Biochemist: What surface of the target does the binder cover?

Structural biologist: A largely helical, hydrophobic patch with polar edges, on a NarL/FixJ family DNA-binding response regulator from Seleniivibrio. All structures and outcomes here are computed, not measured.

Biochemist: The target sequence is MIIAVSCDRNFCKTVAGIFGEENTVSVGLLSSLNNRHNVEETDVAILDLAYLTPTDIRDINCGVAILSPTPKYEEALRLLKMGAKAYGNRWMHPDNLTQMVDAVRQGQIWLPPDIINKLITTLPADSTPLNLTQELSEREEEVVKLVALGKSNQEIADSLNITVRTVKAHLTSIFAKTGLRDRLALALHFK

The starting minibinder, 94 residues long, is DDLRDSELTLKRLRKLMKDFRDFIRDGSGGEKFKEALSEVGLSDFDMTREDAKDFLKDRFDQNVSGLLSDEEREILEILIDVMVNYFFQYFPNQ

Co-folded model of the target and the binder:
Amino acid sequence: MIIAVSCDRNFCKTVAGIFGEENTVSVGLLSSLNNRHNVEETDVAILDLAYLTPTDIRDINCGVAILSPTPKYEEALRLLKMGAKAYGNRWMHPDNLTQMVDAVRQGQIWLPPDIINKLITTLPADSTPLNLTQELSEREEEVVKLVALGKSNQEIADSLNITVRTVKAHLTSIFAKTGLRDRLALALHFK
Amino acid sequence: DDLRDSELTLKRLRKLMKDFRDFIRDGSGGEKFKEALSEVGLSDFDMTREDAKDFLKDRFDQNVSGLLSDEEREILEILIDVMVNYFFQYFPNQ
């Protein structure tokens, strides 16, 4: 069963036209879906963001696809974190809508290629975005400054009067705390 | 060493992301994408889709998640789901 969640009659008719009226049901409010006891895991709920605030989707017992009139990367990411299985343009071609529903029925995440590409480009590349979830200790700051100056682990050990083994331990902690991916990323960030 | 193993696994993750991006952009390089998945350990084509997702999530969680922010880890898990779906869609059990 396809469940269209929208107050827009034309949107709901379009969904019913694509999937068949006998295969679709329309509800005007997200709360009406949340109160529906016979939602099956194989159902697909299509949420029209033109008329919804996308809260409470975690309580829906089926795959959730979300359609925005103005798709945005940050909105896509937030909704995926809330458990949405699909996100796309409210006006996407019926063939793409069918592909989306088929994927969601199978428990798969469906996203348009431009959102996938944006997700990929947000992960760290060679030029590392800074992510300091924890503050560096005083010793870790000393180590990272010497890395930025291009010092080897032995040179750092000599400068700080510690062993190379201890320098490596500090680097492991620094990588964990900063989220930076490699020594070059550290050097560039703390230059 | 633990740092060296994490750096190698992170290098493989970056290659996988690059090869996946090239594949979804224009459909070229599907063999590179398939090879990049094999290099991170997804070489058993008898795995179910869900087993493959769980395997890759565990592998990256054990090796590189400490080098990623909380948000970057969430994005990686989403991308693993999507990449596995593409793999099974375009390279069904051959």

What do p.Lys11Glu and p.Ile24Val do in the binder's helix 1?

Structural biologist: The ranking hardly moves, so the start remains the running best. The smaller Val24 still meets target Ile116 and adds Pro113, while Glu11 only grazes target Leu132.

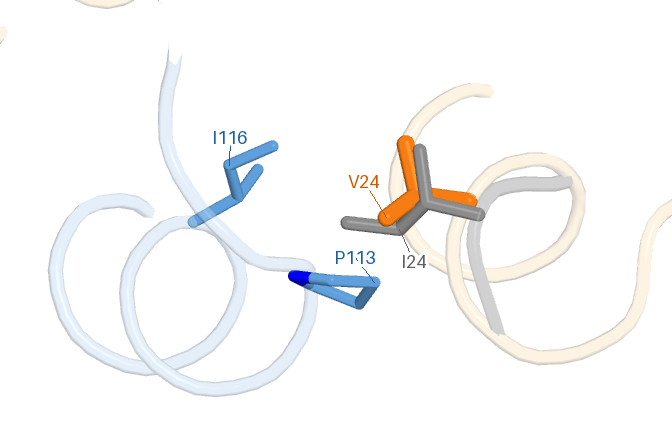
Binder edit p.Ile24Val beside target Pro113 and Ile116, with the old side chain gray, the new orange and target residues blue. These views use one predicted model apiece and draw its polar contacts as dashes; the description keeps to bonds found in a majority of the models.

Biochemist: And p.Leu10Met, p.Glu72Lys and p.Ile75Pro?

Structural biologist: That variant ranks worse. Met10 reaches target Pro124, and position 72 moves from that proline to Leu123. Ile75 nestles against target Leu77, Leu119, Thr122 and Leu123, whereas proline makes only glancing contacts and may distort helix 4.

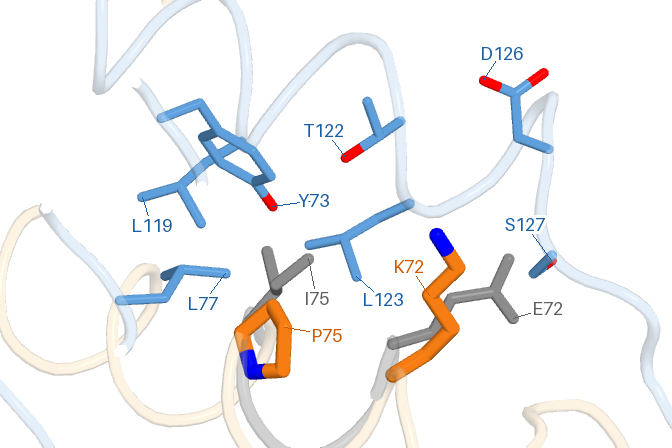
Binder edits p.Ile75Pro and p.Glu72Lys near target Leu77, Leu119 and Leu123.

Biochemist: What about p.Asp1Ser with p.Arg21Gly?

Structural biologist: The calculation is indifferent. Position 1 has no stable target contact either way. Glycine gives up most of Arg21's packing on target Asn117 and Ile120, but new contacts elsewhere may compensate.

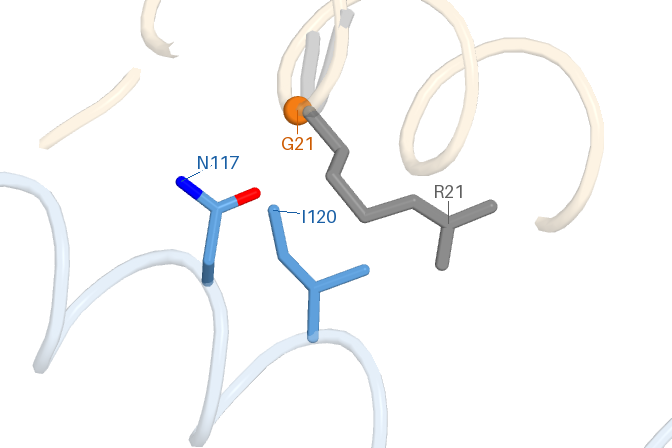
Binder edit p.Arg21Gly opposite target Asn117 and Ile120.

Biochemist: How do p.Asp2Arg and p.Asp81Ser fare?

Structural biologist: They rank better and become the running best. In helix 4, Asp81 only brushes target Ile109; Ser81 packs against it and hydrogen-bonds to its backbone and to Gln108. A small, neutral hydroxyl plausibly fits better than a carboxylate, which is costly to bury. Arg2 makes no steady target contact, though neither edit appears alone.

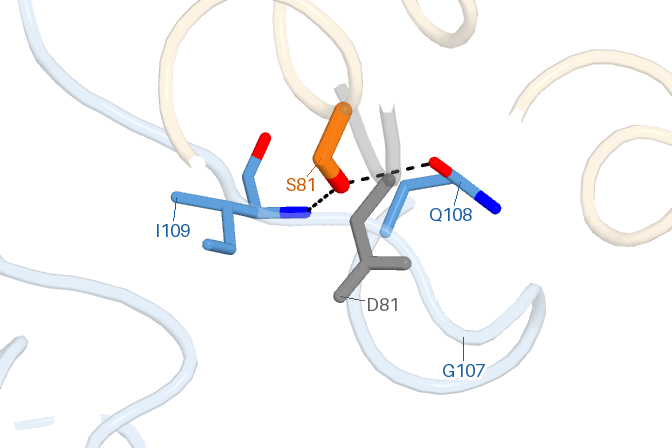
Binder edit p.Asp81Ser beside target Gly107, Gln108 and Ile109.

Biochemist: Then p.Gly66Lys with p.Leu76Asn?

Structural biologist: The calculation disfavors them. Position 66 stays clear of the target and position 76 still skims target Leu123, so local contacts explain little. The binder shifts, and its Met17 loses target Ile120.

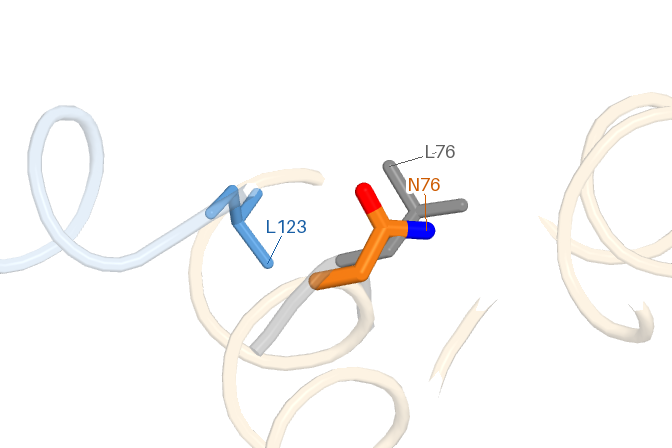
Binder edit p.Leu76Asn near target Leu123.

Biochemist: What follows from p.Glu50Arg and p.Ser81Thr?

Structural biologist: A worse ranking. Position 50 stays peripheral. Thr81 rests against target Gln108 and Ile109 but loses both of serine's hydrogen bonds, perhaps because its extra methyl misaligns the hydroxyl.

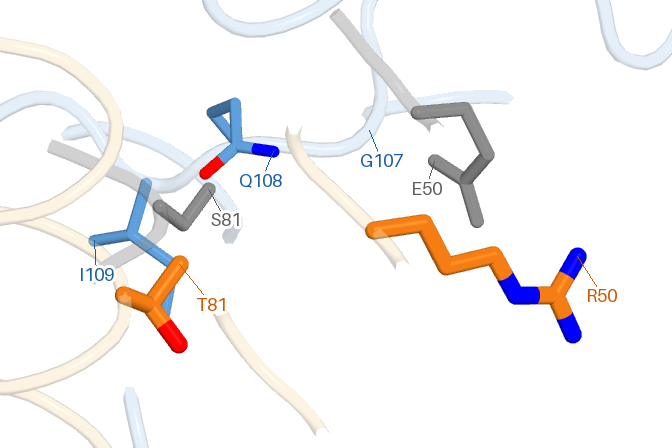
Binder edits p.Ser81Thr and p.Glu50Arg near target Gln108 and Ile109.

Biochemist: And p.Ile75Met with p.Ile78Leu, both in helix 4?

Structural biologist: These are strongly disfavored. Met75 trades target Leu123 for Tyr73, Leu77 and Thr122, while Leu78 trades target Ile109 for Leu119. The binder's Ser81 also loses its bond to target Gln108. Both replacements are hydrophobic, which suggests that shape matters too.

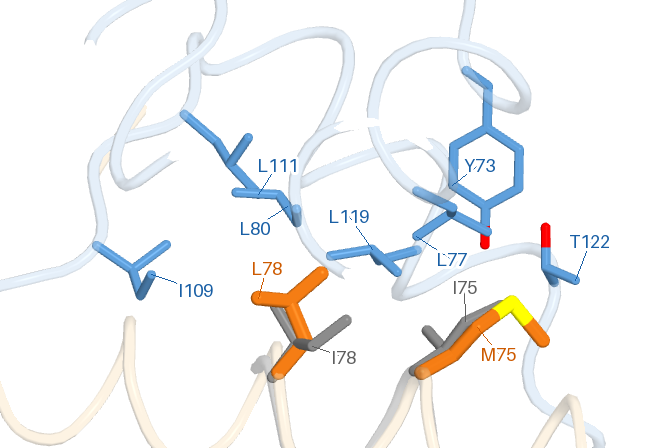
Binder edits p.Ile75Met and p.Ile78Leu among target Tyr73, Leu77, Leu80, Ile109 and Leu119.

Biochemist: How about p.Glu71Asp and p.Val82Leu?

Structural biologist: The pair ranks worse. Asp71 keeps the salt bridge to target Lys81. Val82 fits against target Ile109, Leu111 and Ile116, but the larger leucine loses Leu111. It may displace the helix, since binder Ser81 again lets go of target Gln108.

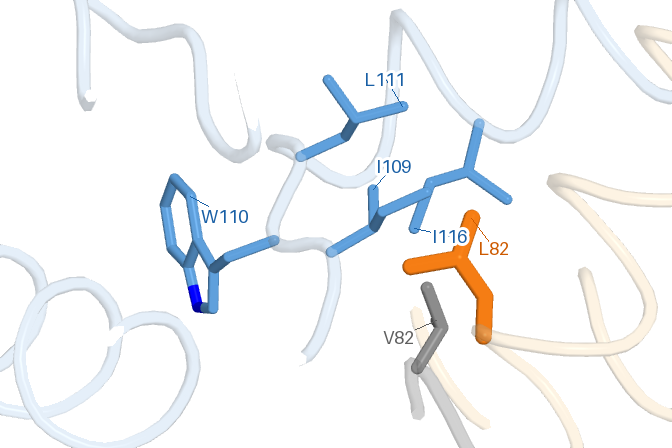
Binder edit p.Val82Leu beside target Ile109, Leu111 and Ile116.

Biochemist: What of p.Leu13Glu with p.Glu72Met?

Structural biologist: This variant is disfavored. Position 72 moves from target Pro124 to Thr122 and Leu123. Position 13 has no steady target contact, but a charge there might unsettle helix 1, whose Arg14 and Met17 lose target Ala125 and Ile120, respectively.

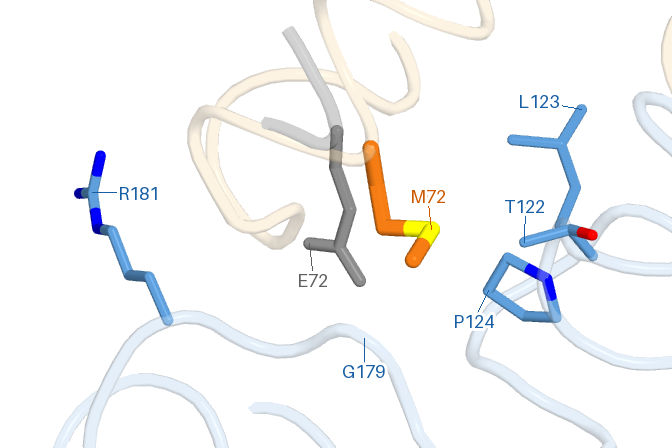
Binder edit p.Glu72Met near target Thr122, Leu123 and Pro124.

Biochemist: And p.Glu50Gln with p.Leu67Asp, in helix 3?

Structural biologist: They rank worse. Gln50, like glutamate, only skirts target Gly107 and Gln108. Leu67 leans on target Leu188, and the short, charged aspartate forfeits that hydrophobic contact, the likelier cause.

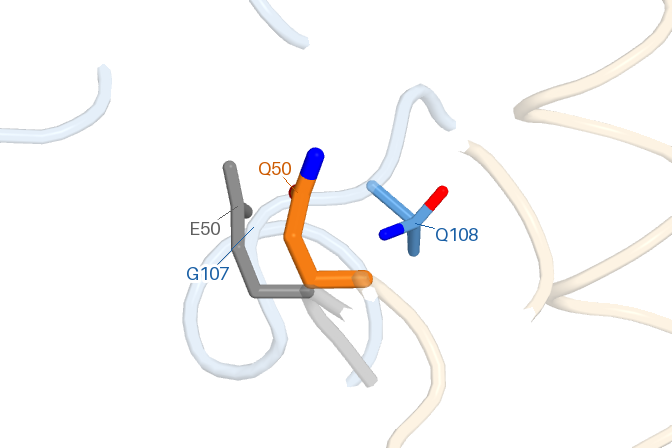
Binder edit p.Glu50Gln near target Gly107 and Gln108.

Biochemist: What happens with p.Ile78Lys and p.Leu79Ile?

Structural biologist: The variant ranks far worse, and no binding arrangement is reliably predicted. In the running best, Ile78 lies against target Leu80 and Ile109, and Leu79 against target Leu119, Ile120 and Leu123. Lysine would bring charge into that greasy patch, though the altered branching at 79 could also contribute.

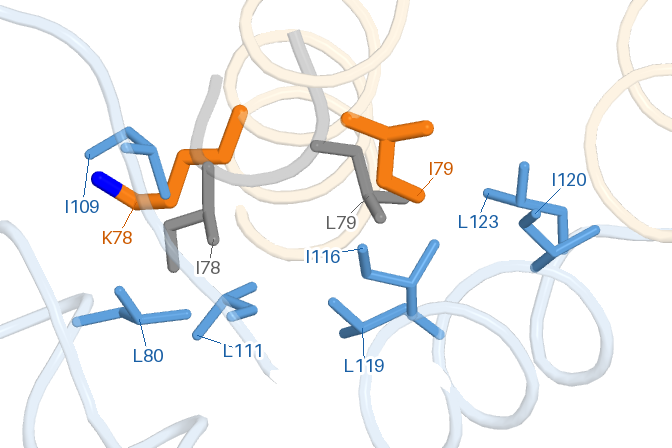
Binder edits p.Ile78Lys and p.Leu79Ile with target Leu80, Ile109, Leu119, Ile120 and Leu123.

Biochemist: Next, p.Lys53Gln and p.Leu67Phe?

Structural biologist: The calculation favors them, making this the running best. Lys53 hardly reaches target Gln108, whereas Gln53's amide hydrogen-bonds to it. Phe67 leaves target Leu188 and lays its broad ring against Thr178, Gly179 and Leu180. The binder shifts, and its Leu3 picks up target Thr178 and Phe190. Either edit could be responsible.

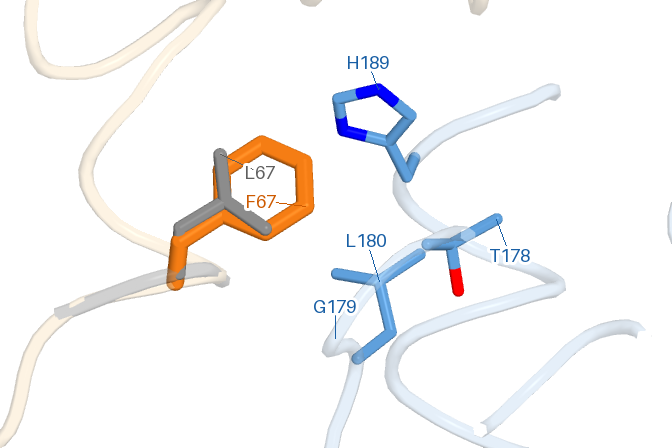
Binder edit p.Leu67Phe beside target Thr178, Gly179 and Leu180.

Biochemist: And p.Leu3Arg, p.Arg14Leu and p.Ile24Val together?

Structural biologist: They rank better, and all three join the running best. The edited sites don't explain why: Arg3 exchanges packing for faint contacts around target Glu135 and Glu141, Leu14 loses arginine's bond to the target's Thr128 backbone, and Val24 keeps the same partners. The gain may be indirect, as binder Arg21 now hydrogen-bonds to target Asn117 and binder Phe67 reaches target Pro129.

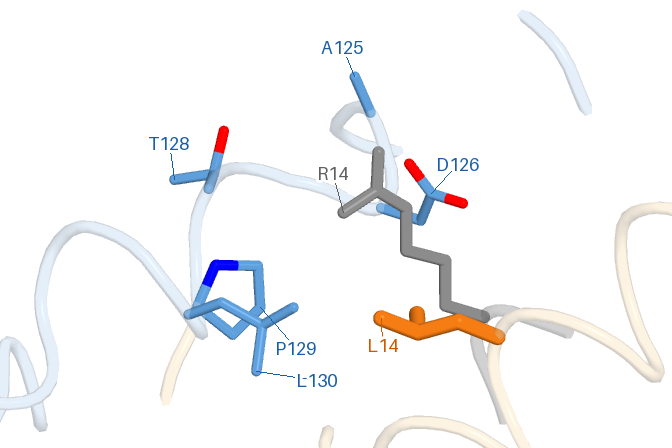
Binder edit p.Arg14Leu near target Ala125, Asp126, Thr128 and Pro129.

Biochemist: What about p.Arg2Glu with p.Arg3Leu?

Structural biologist: The ranking is essentially unchanged, so neither is kept. Leu3 regains target Phe190, and position 2 still only grazes target Lys191. This tip of the binder seems tolerant.

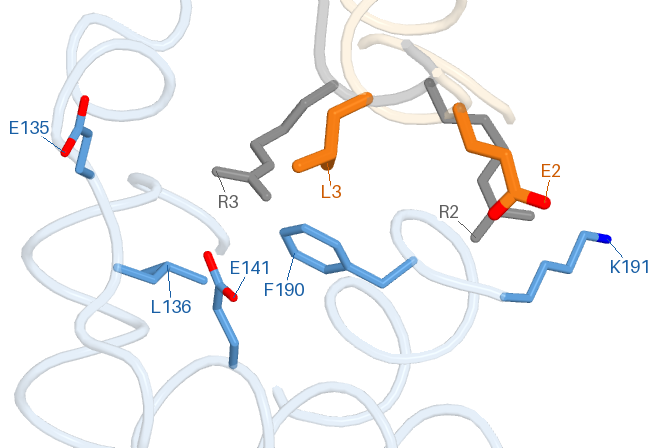
Binder edits p.Arg3Leu and p.Arg2Glu near target Glu135, Phe190 and Lys191.

Biochemist: How do p.Gln62Glu and p.Ser69Thr compare?

Structural biologist: About level, and the running best stands. Glu62 settles against target Lys191, and Thr69, in a loop, firms up serine's slight contact with target Arg181. Extra packing at this edge brings no evident benefit.

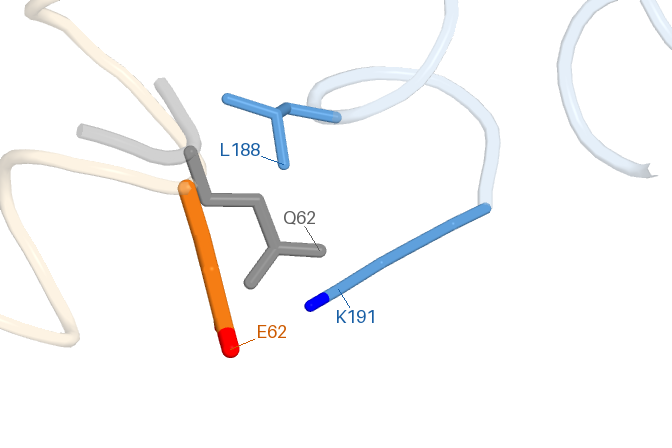
Binder edit p.Gln62Glu near target Leu188 and Lys191.

Biochemist: And p.Leu68Tyr with p.Gln89Val?

Structural biologist: They are neither favored nor disfavored, and are left behind. Tyr68 keeps leucine's contact with target Pro124, bonds to its backbone and adds Leu123. Val89 loses glutamine's hydrogen bond to target Gln99, so gains and losses may cancel.

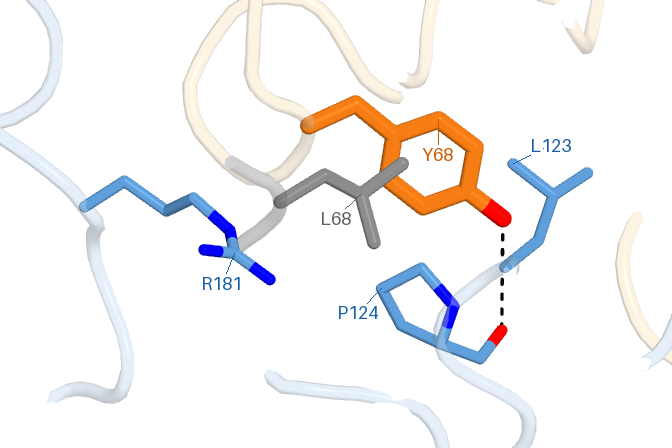
Binder edit p.Leu68Tyr beside target Leu123, Pro124 and Arg181.

Biochemist: What do p.Ser69Glu and p.Ile75Gln do?

Structural biologist: They rank worse. Glu69 drifts away from target Arg181. Gln75 keeps target Leu119 and hydrogen-bonds to Thr122, but loses isoleucine's packing on Thr122 and Leu123. A polar bond seems poor compensation for that fit.

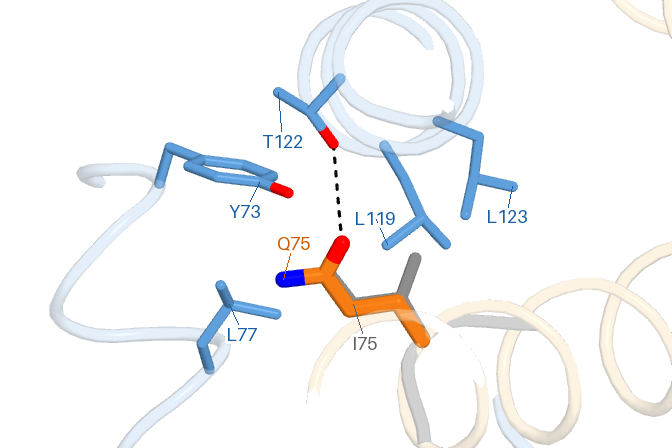
Binder edit p.Ile75Gln near target Leu119, Thr122 and Leu123.

Biochemist: And p.Arg49Tyr, p.Gln62Arg and p.Asn63Ile, all in helix 3?

Structural biologist: The calculation heavily disfavors them. Tyr49 keeps arginine's contact with target Gln106 and adds Gln108, while positions 62 and 63 lose light contacts around target His189. That hardly explains so large a drop, although binder Arg21 and Gly66 also lose their bonds to target Asn117 and Arg181, respectively.

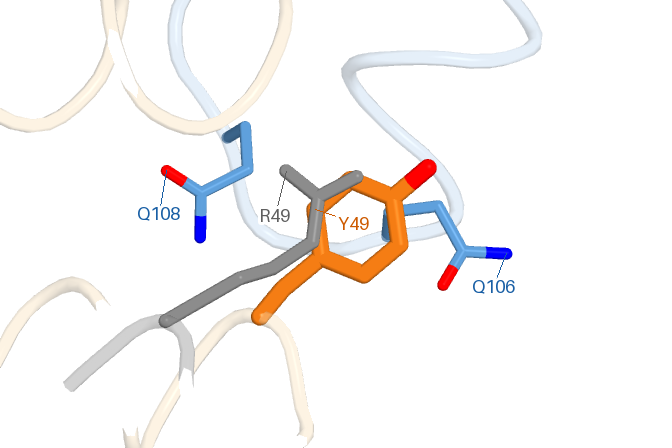
Binder edit p.Arg49Tyr beside target Gln106 and Gln108.

Biochemist: Which design comes out best overall?

Structural biologist: The one carrying p.Asp2Arg, p.Leu3Arg, p.Arg14Leu, p.Ile24Val, p.Lys53Gln, p.Leu67Phe and p.Asp81Ser. It ranks far better than the start, with a confidently predicted interface.

Its sequence is DRRRDSELTLKRLLKLMKDFRDFVRDGSGGEKFKEALSEVGLSDFDMTREDAQDFLKDRFDQNVSGFLSDEEREILEILISVMVNYFFQYFPNQ

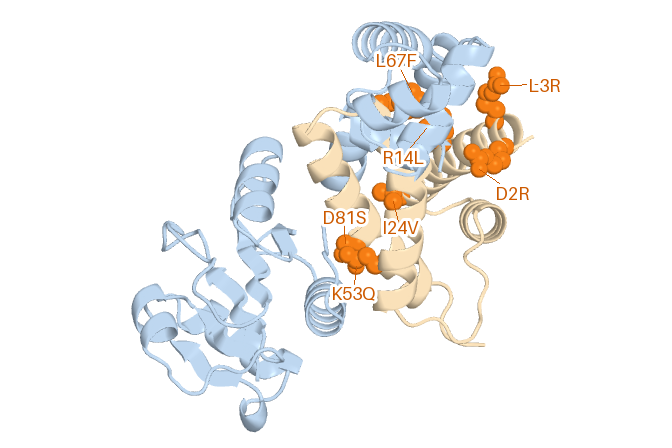
The final complex, with the target pale blue, the binder pale orange and side chains differing from the start as orange spheres.

Biochemist: So what does this target want from a binder?

Structural biologist: The predictions favor a closely fitted hydrophobic core. The binder's Ile75, Ile78, Leu79 and Val82 cover target Leu80, Ile109, Leu111, Ile116, Leu119, Ile120 and Leu123, supported by Met17, Phe20 and Val24 from helix 1.

Around that core, they favor a small hydroxyl at binder position 81 and an amide at 53, both bonding to target Gln108, and an aromatic ring at 67 against target Gly179 and Leu180. The binder's acidic Glu71 and Glu74 pair with target Lys81.

Because the edits come in groups, individual blame is an inference. Still, the predictions argue against proline, charge or polar groups in the core, against reshaping it even with similar hydrophobic residues, and against threonine at binder position 81 or aspartate at 67.